The target is the lysozyme inhibitor LprI-like N-terminal domain-containing protein from an unclassified Lysobacter.

Target sequence: MKLEPIWLLGLLLIAGRASAETAQAPTDQDVLRACAKEAHGSADPIGHNMRCLREARERIQRQLDDTYYRLNRNLPPAQREKLVASQVAWSRYYDAQTELTMARLQDMDSVTEYLRIRMMSFRLDELNAQNLITQLGSEGRK

Starting minibinder sequence: SDEEARELLPILERLADHYADRAPDLAANARRAYDRLAREPNPDTIDVGLFVAEYILDSVPGDDDDTLDREDIERALDSIEAESEARRRA

In silico complex, binder last:
């Protein structure tokens, strides 16, 4: 069981490079803690936490869409076709897994939203790894 | 199993009570997991309860001033998980 405590809460502060900030997404655990902290002391902590998590999921969705678009644009046509197939398969997996999670967790919407963020964070890492392949290949050609 | 439920229910209750003021959403999740497990103890409600307990501990990292004995809870959860895994193999 990998239930180790999170050792850093401040890693999300990469705001000083907004225009150059393209690769780093906050971890799912960082989002979870930030939302819980914001909700504490509010007039409606449960509602606030849910809104905070929903907004975080929407932000990571935009990052995922942007990363996919850049990768798609930079690949040759045959590789682009494979990327499209990969993304379609992931979207189907994401929808099916969300349905399973909702059936199991029912009234725990914030936990469901967290697990959706976790799936998106992992997918974003996978797409960023594809961009890294491109970067390393370009650096190797002289 | 009834043994795993008897061990897990007090943990969920402790988490719900501890976070009731500090993190009401987390406490509500613990309460929901508790109620389901108490009402219908089975492998699924045990798995959900274990997951919710871990989720709460991950949501609020402890420190030395925390009155919740996180190490004790983590050991208890690990024990229940090991029991559950062993039972599934039998």
């Amino acid at each position: 069981m990998k239930l180790e405590p999170i050792w850093l809460l401040g890693l999300l502060l990469i705001a000083g490079r907004a225009s150059a900030e393209t690769a780093q997404a906050p971890t799912d655990q960082d989002v979870l803690r930030a939302c819980a902290k914001e909700a504490h002391g509010s007039a409606d902590p449960i509602g606030h936490n849910m809104r905070c998590l929903r907004e975080a999921r929407e932000r990571i969705q935009r990052q995922l869409d942007d990363t996919y678009y850049r990768l798609n644009r930079n690949l040759p046509p045959a590789q682009r076709e494979k990327l499209v197939a990969s993304q379609v398969a992931w979207s189907r997996y994401y929808d099916a897994q969300t349905e399973l999670t909702m059936a199991r967790l029912q009234d725990m919407d914030s936990v469901t939203e967290y697990l959706r963020i976790r799936m998106m964070s992992f997918r974003l890492d996978e797409l960023n790894a594809q961009n890294l392949i491109t970067q390393l290949g370009s650096e190797g050609r002289k | 199993s009834d043994e795993e439920a008897r061990e897990l229910l007090p943990i969920l209750e402790r988490l719900a009570d501890h976070y009731a003021d500090r993190a009401p959403d987390l406490a509500a999740n613990a309460r929901r997991a508790y109620d389901r497990l108490a009402r219908e103890p089975n492998p699924d409600t045990i798995d959900v309860g274990l997951f919710v307990a871990e989720y709460i501990l991950d949501s609020v990292p402890g420190d030395d001033d925390d009155t919740l004995d996180r190490e004790d809870i983590e050991r208890a959860l690990d024990s229940i998980e090991a029991e559950s895994e062993a039972r599934r193999r039998a």

Nothing here has been measured: every structure and every effect on binding is a model's prediction.

We begin with R32Y/R36Q, taking the starting design as our reference. Both arginines sit on binder helix 2. R32 hydrogen-bonds to the backbone of target D107 and rests against D107 and M108, while R36 bonds to the backbone of target R104. With these edits, predicted binding goes down against the reference. The model cannot place this mutant reliably, but plausibly the replacements are less able to reach that backbone.

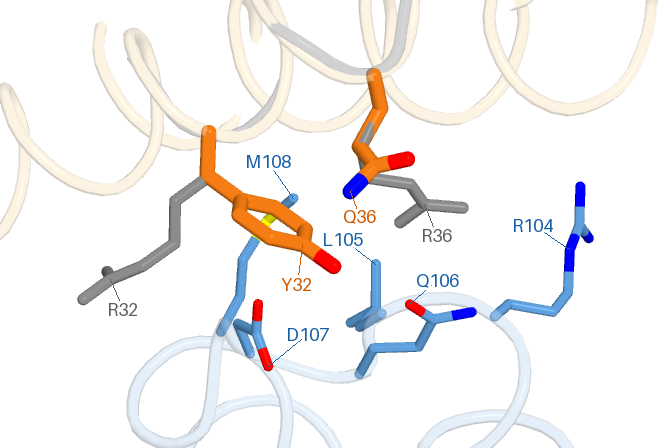
R32Y/R36Q laid onto the earlier pose beside target residues R104 to M108, with old side chains gray, new ones orange and target residues blue. Here and below, any dashes link polar atoms that lie close in one sampled model; the text counts only contacts that most of the models share.

Next is N29D/E54R/D65E. Binder N29, on helix 2, touches target M108 and V111 and hydrogen-bonds to S110; binder E54 on helix 3 and D65 in a loop have no stable partners. The change decreases the binder's predicted affinity. No dependable pose emerges, and we cannot divide the blame among the edits.

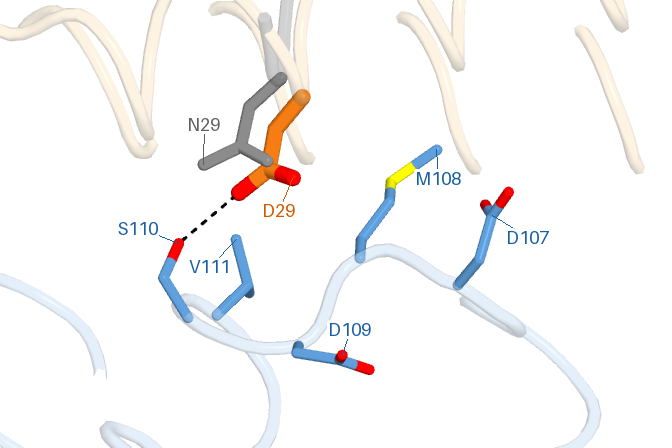
N29D beside the target stretch from D107 to V111.

Now take D25L. This helix 2 aspartate lies against target I46 and hydrogen-bonds to N49 and S110. Following the edit, modelled binding is reduced. The mutant's placement is uncertain, but a leucine side chain cannot hydrogen-bond, and probably suits this partly polar spot poorly.

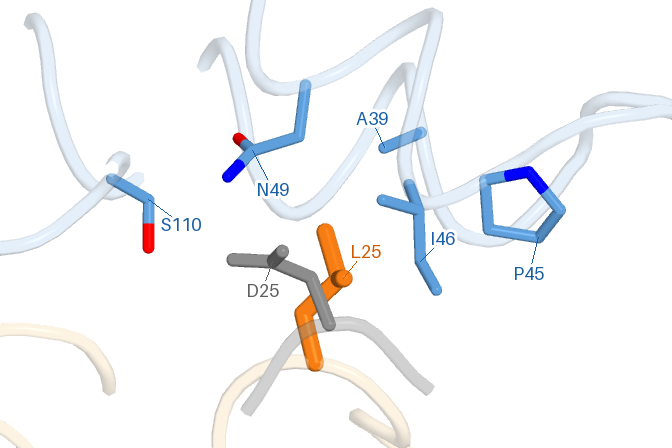
D25L among target P45, I46, N49 and S110.

D25S/R32W/E81F changes that same aspartate, the arginine facing target D107 and M108, and a helix 4 glutamate with no lasting target contact. Computed binding is down relative to the reference. With no trustworthy pose, we can only suspect the loss of polar contacts along helix 2.

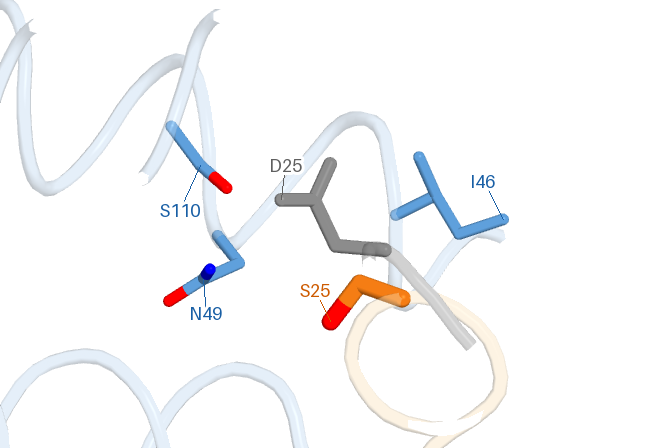
D25S with target I46, N49 and S110.

What about R32Q, a shorter, neutral replacement for the arginine that bonds to the backbone of target D107? It does not appreciably alter predicted affinity, and the reference stays. In a shifted pose, Q32 touches only target M108, and binder N29 loses target M108 and S110. Arginine itself seems dispensable here.

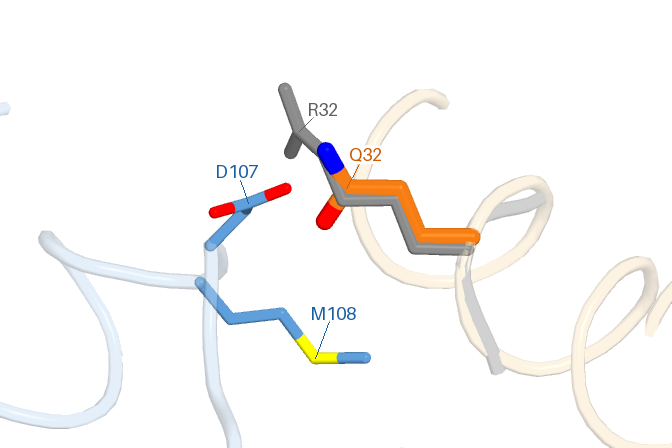
R32Q next to target D107 and M108.

On helix 3, D58W replaces a residue whose backbone hydrogen-bonds to target R33. Following this edit, predicted binding is essentially unaltered, so we keep the reference. W58 makes the same bond, as we might expect of an interaction that uses the main chain, and its ring adds no steady contact.

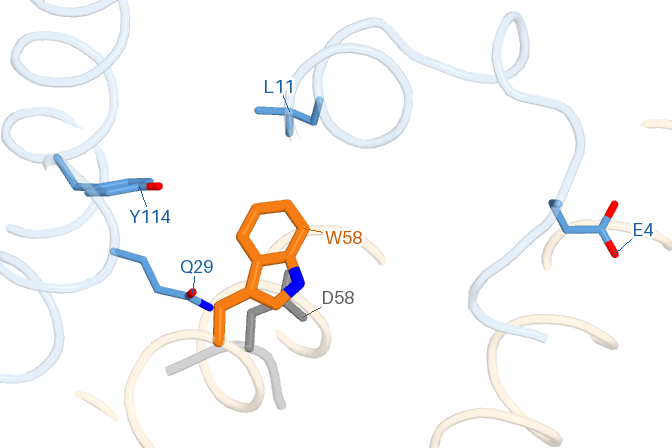
D58W with target E4, L11, Q29 and Y114.

A28V enlarges a helix 2 alanine that has no regular contact with the target. Modelled binding goes up, and this mutant becomes the reference. V28 reaches target I46, while binder D25 gains target P45 and gives up its hydrogen bonds to N49 and S110. The added nonpolar packing apparently outweighs those bonds.

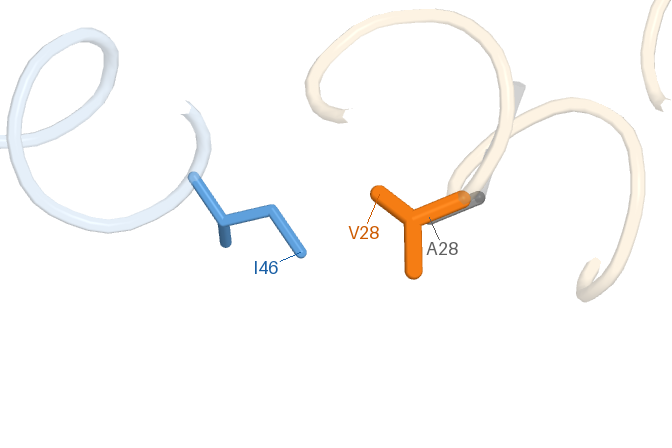
A28V and target I46.

From there we try R32K/D58L. Binder R32 now has a salt bridge to target D107 alongside its earlier contacts, and binder D58 has its backbone bond to target R33. The change greatly increases predicted affinity, and both edits are carried forward. K32 retains the packing and hydrogen bond without the salt bridge, L58 retains the backbone bond, and binder N29 leaves target M108. These contacts do not explain so large a gain, and neither edit can claim it alone.

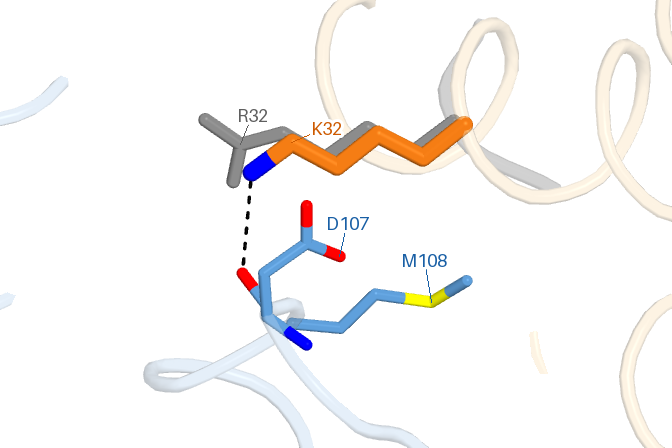
R32K beside target D107 and M108.

Now consider N29D by itself, where the binder's asparagine hydrogen-bonds to target S110 and touches V111. Following the edit, computed binding is sharply reduced. The pose shifts, yet D29 keeps both partners and adds target M108. Contacts alone offer little explanation; perhaps a negative charge is costly to bury near target D107, which would also fit the earlier mutant containing N29D.

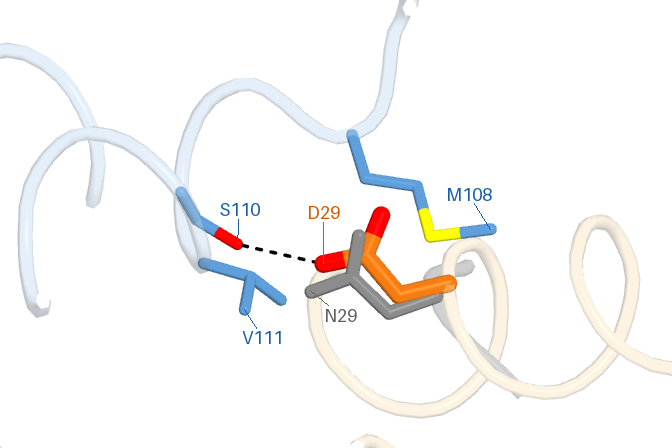
N29D with target M108, S110 and V111, the old binder laid onto the new pose.

In A33S/D47E, the helix 2 alanine only grazes target M108, and the helix 3 aspartate forms a salt bridge with target R104. Predicted binding falls below the reference. Both replacements keep those relationships, and binder N29 and V52 even gain contact with target M108, so the cause is not evident.

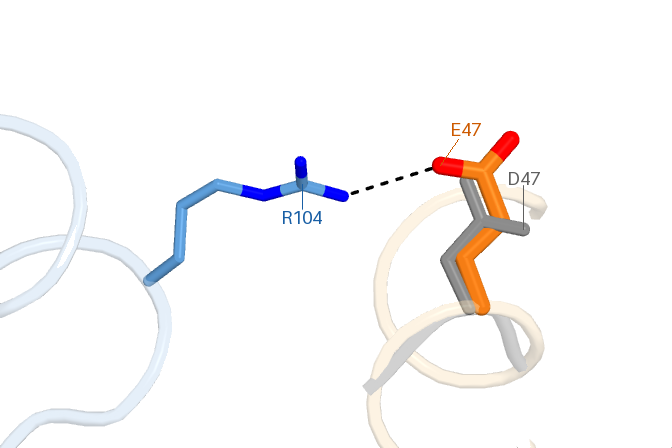
D47E facing target R104.

R36A/V48G/L58M alters the arginine bonded to the backbone of target R104, a helix 3 valine resting on target L105, and the leucine whose backbone bonds to target R33. The change greatly decreases expected affinity. The model finds no convincing arrangement. Trimming side chains probably removes support, and glycine may loosen the helix, though we cannot separate these effects.

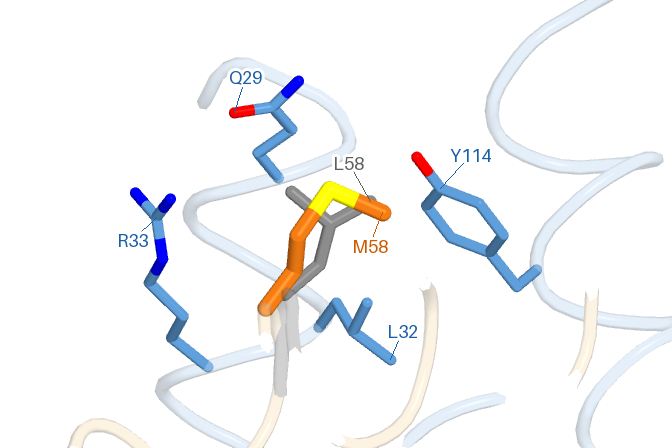
L58M laid onto the earlier pose, with target Q29, L32, R33 and Y114.

A23Y takes us to a binder loop, where alanine touches target H40. Following this edit, modelled binding is reduced. Y23 spans target A36 and H40, and binder R22 also engages H40, but binder V28 loses target I46 and binder D25 loses target P45. In this setting, the ring may gain its contacts at the expense of helix 2 packing.

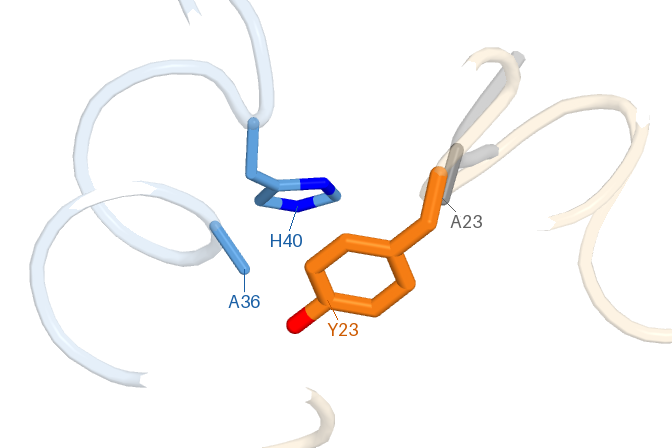
A23Y alongside target A36 and H40.

Then comes D25E/R36A/D47G. Binder D25 lies against target P45, I46 and N49, while binder R36 and D47 hold target R104 by its backbone and its charge, respectively. Predicted binding is far down against the reference. The pose moves and E25 additionally reaches target A39, but neither shortened residue keeps a steady contact. Weakening the hold on R104 is a likely cause, though not an isolated one.

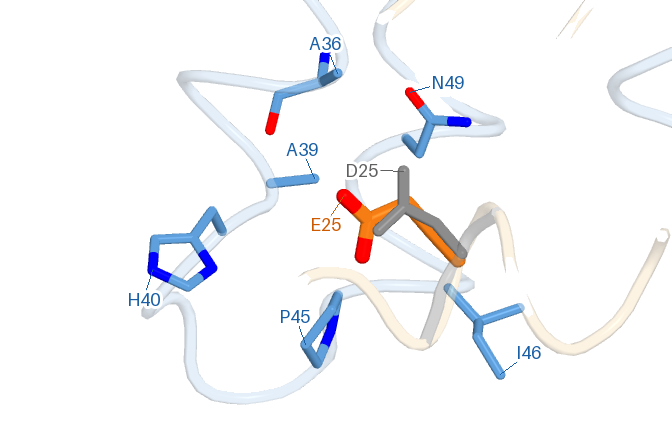
D25E near target A39, P45, I46 and N49, the old binder laid onto the new pose.

A23Y/F51L/D72P changes the loop alanine beside target H40, a helix 3 phenylalanine against target V111 and L115, and a helix 4 aspartate with no stable target partner. The change increases computed affinity, giving us a new reference. In a shifted pose, L51 keeps both partners and adds target L105, Y23 meets target A36 and H40, and P72 has no steady contact. Leucine may fit this hydrophobic patch better. Since A23Y alone lowers predicted binding, the gain seems to need at least one of its companions.

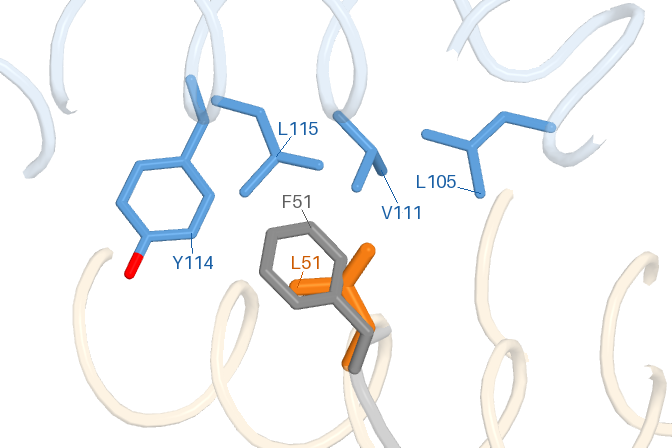
F51L with target L105, V111, Y114 and L115, the old binder laid onto the new pose.

Consider R22K/D78E. The binder's loop arginine touches target H40 and bonds to it through the backbone, while the helix 4 aspartate pairs with target R17. Following these edits, predicted binding is about unchanged, and the reference stands. K22 keeps only the backbone bond and E78 loses the salt bridge, suggesting that the missing contacts contribute little.

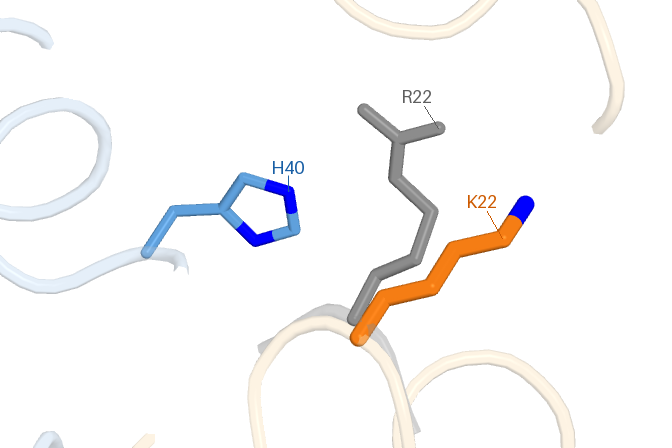
R22K next to target H40.

E54D/D63L shortens the helix 3 glutamate, which by now forms a salt bridge with target R118, and replaces a loop aspartate lacking a regular partner. Modelled binding is down against the reference. The pose shifts: D54 meets target I6 and W7 instead, L63 remains unengaged, and binder Y55 loses a hydrogen bond to target N49. Aspartate may be too short to reach R118, though D63L could also matter.

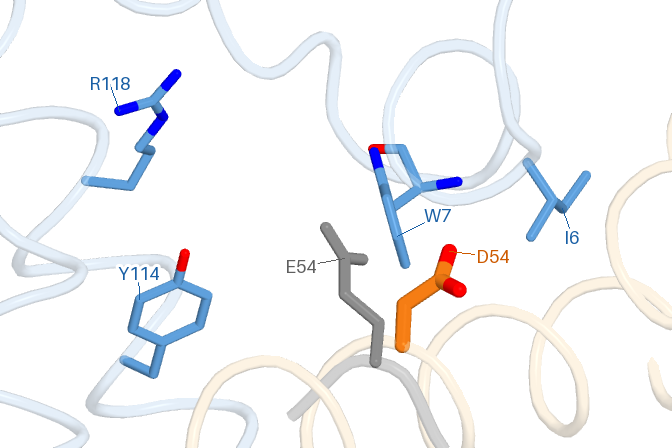
E54D with target I6, W7, Y114 and R118.

K32R/L51F restores two starting residues. Binder K32 currently touches target M108 and holds D107 through packing, a backbone bond and a salt bridge; binder L51 meets target L105, V111 and L115. The change strongly decreases predicted affinity. R32 reproduces lysine's contacts, while F51 trades target L105 for Y114. Binder V48 also loses target M108, and binder Y55 loses its bond to target N49 and its packing against S110. The bulkier pair may disturb its neighbours' fit.

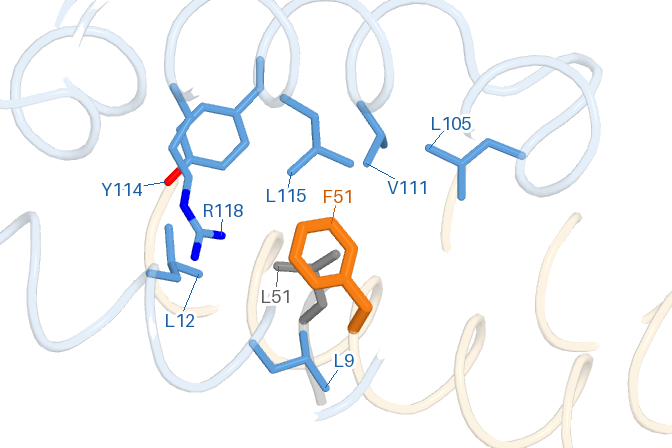
L51F among target L105, V111, Y114 and L115.

D25N removes the charge from the binder residue that touches target I46 and hydrogen-bonds to N49. Following the edit, expected binding is much the same, so the reference is retained. N25 lies against target P45, I46 and N49 without that bond. A compact polar side chain seems to matter more here than charge.

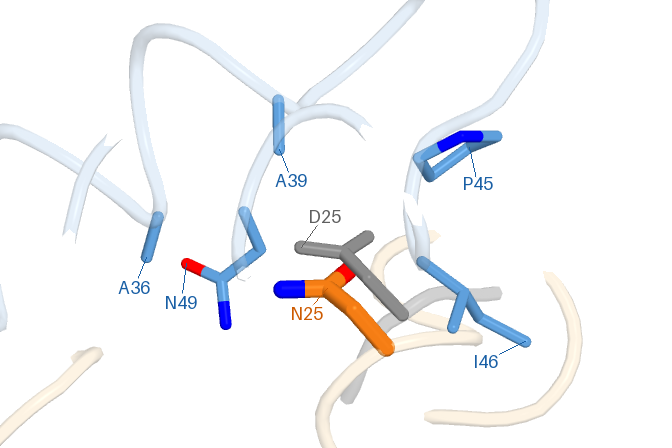
D25N near target P45, I46 and N49.

V48W puts a large ring on helix 3, where valine nestles against target L105 and M108. Predicted binding drops far below the reference. W48 touches target R104 and L105, the salt bridges from binder K32 to target D107 and binder D47 to target R104 disappear, and binder L51 loses target L105. Tryptophan probably crowds a space suited to a small hydrophobic residue.

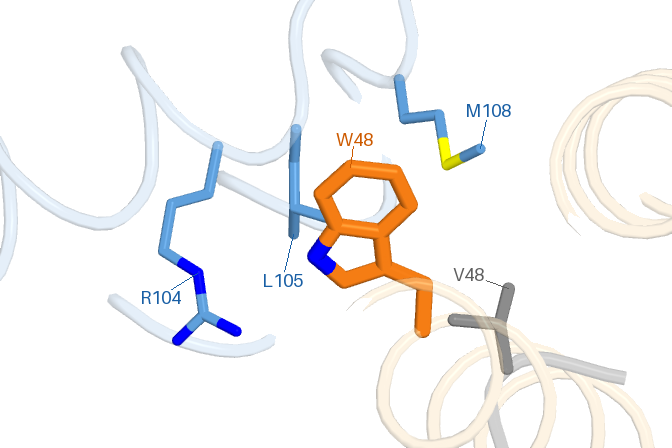
V48W with target R104, L105 and M108.

Our best design therefore carries A23Y/A28V/R32K/F51L/D58L/D72P. It is predicted to bind far better than the start, with a confidently modelled interface.

Final sequence: SDEEARELLPILERLADHYADRYPDLAVNARKAYDRLAREPNPDTIDVGLLVAEYILLSVPGDDDDTLDREPIERALDSIEAESEARRRA

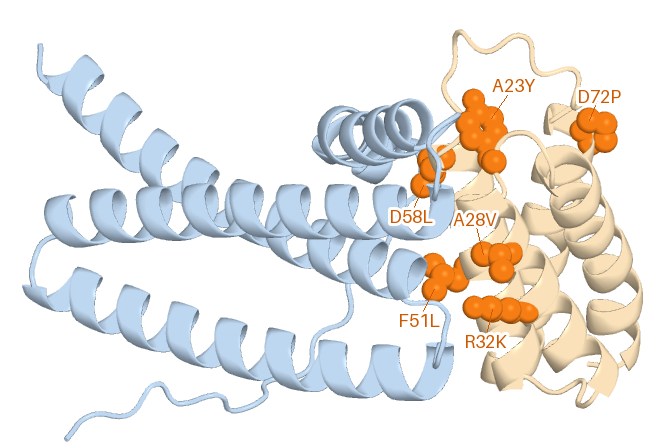
The whole final complex, with the target pale blue, the binder pale orange and side chains that differ from the start as orange spheres.

So what does this target want? The predictions favor modestly sized hydrophobic residues on binder helix 3, with V48 and L51 covering target L105, M108, V111 and L115. Beside them, binder Y55 and L58 lie against target L32 and Y114, and Y55 hydrogen-bonds to target N49 and S110. On helix 2, valine is favored over alanine at position 28, although its contact with target I46 is not a steady part of the final interface.

Around that core, the predictions favor polar partners on the binder: aspartate or asparagine at 25, neutral asparagine at 29 for target S110, lysine at 32 for target D107, R36 with D44 and D47 for target R104, and glutamate at 54 for target R118. Several of these preferences rest on combined edits, and binder D44 and Y55 are never varied.

The predictions argue against leucine at binder position 25, aspartate at 29, tryptophan at 48, and combinations that strip away the partners of target R104. They also favor judging an edit in context, since tyrosine at binder position 23 is a setback alone, yet belongs to the best design.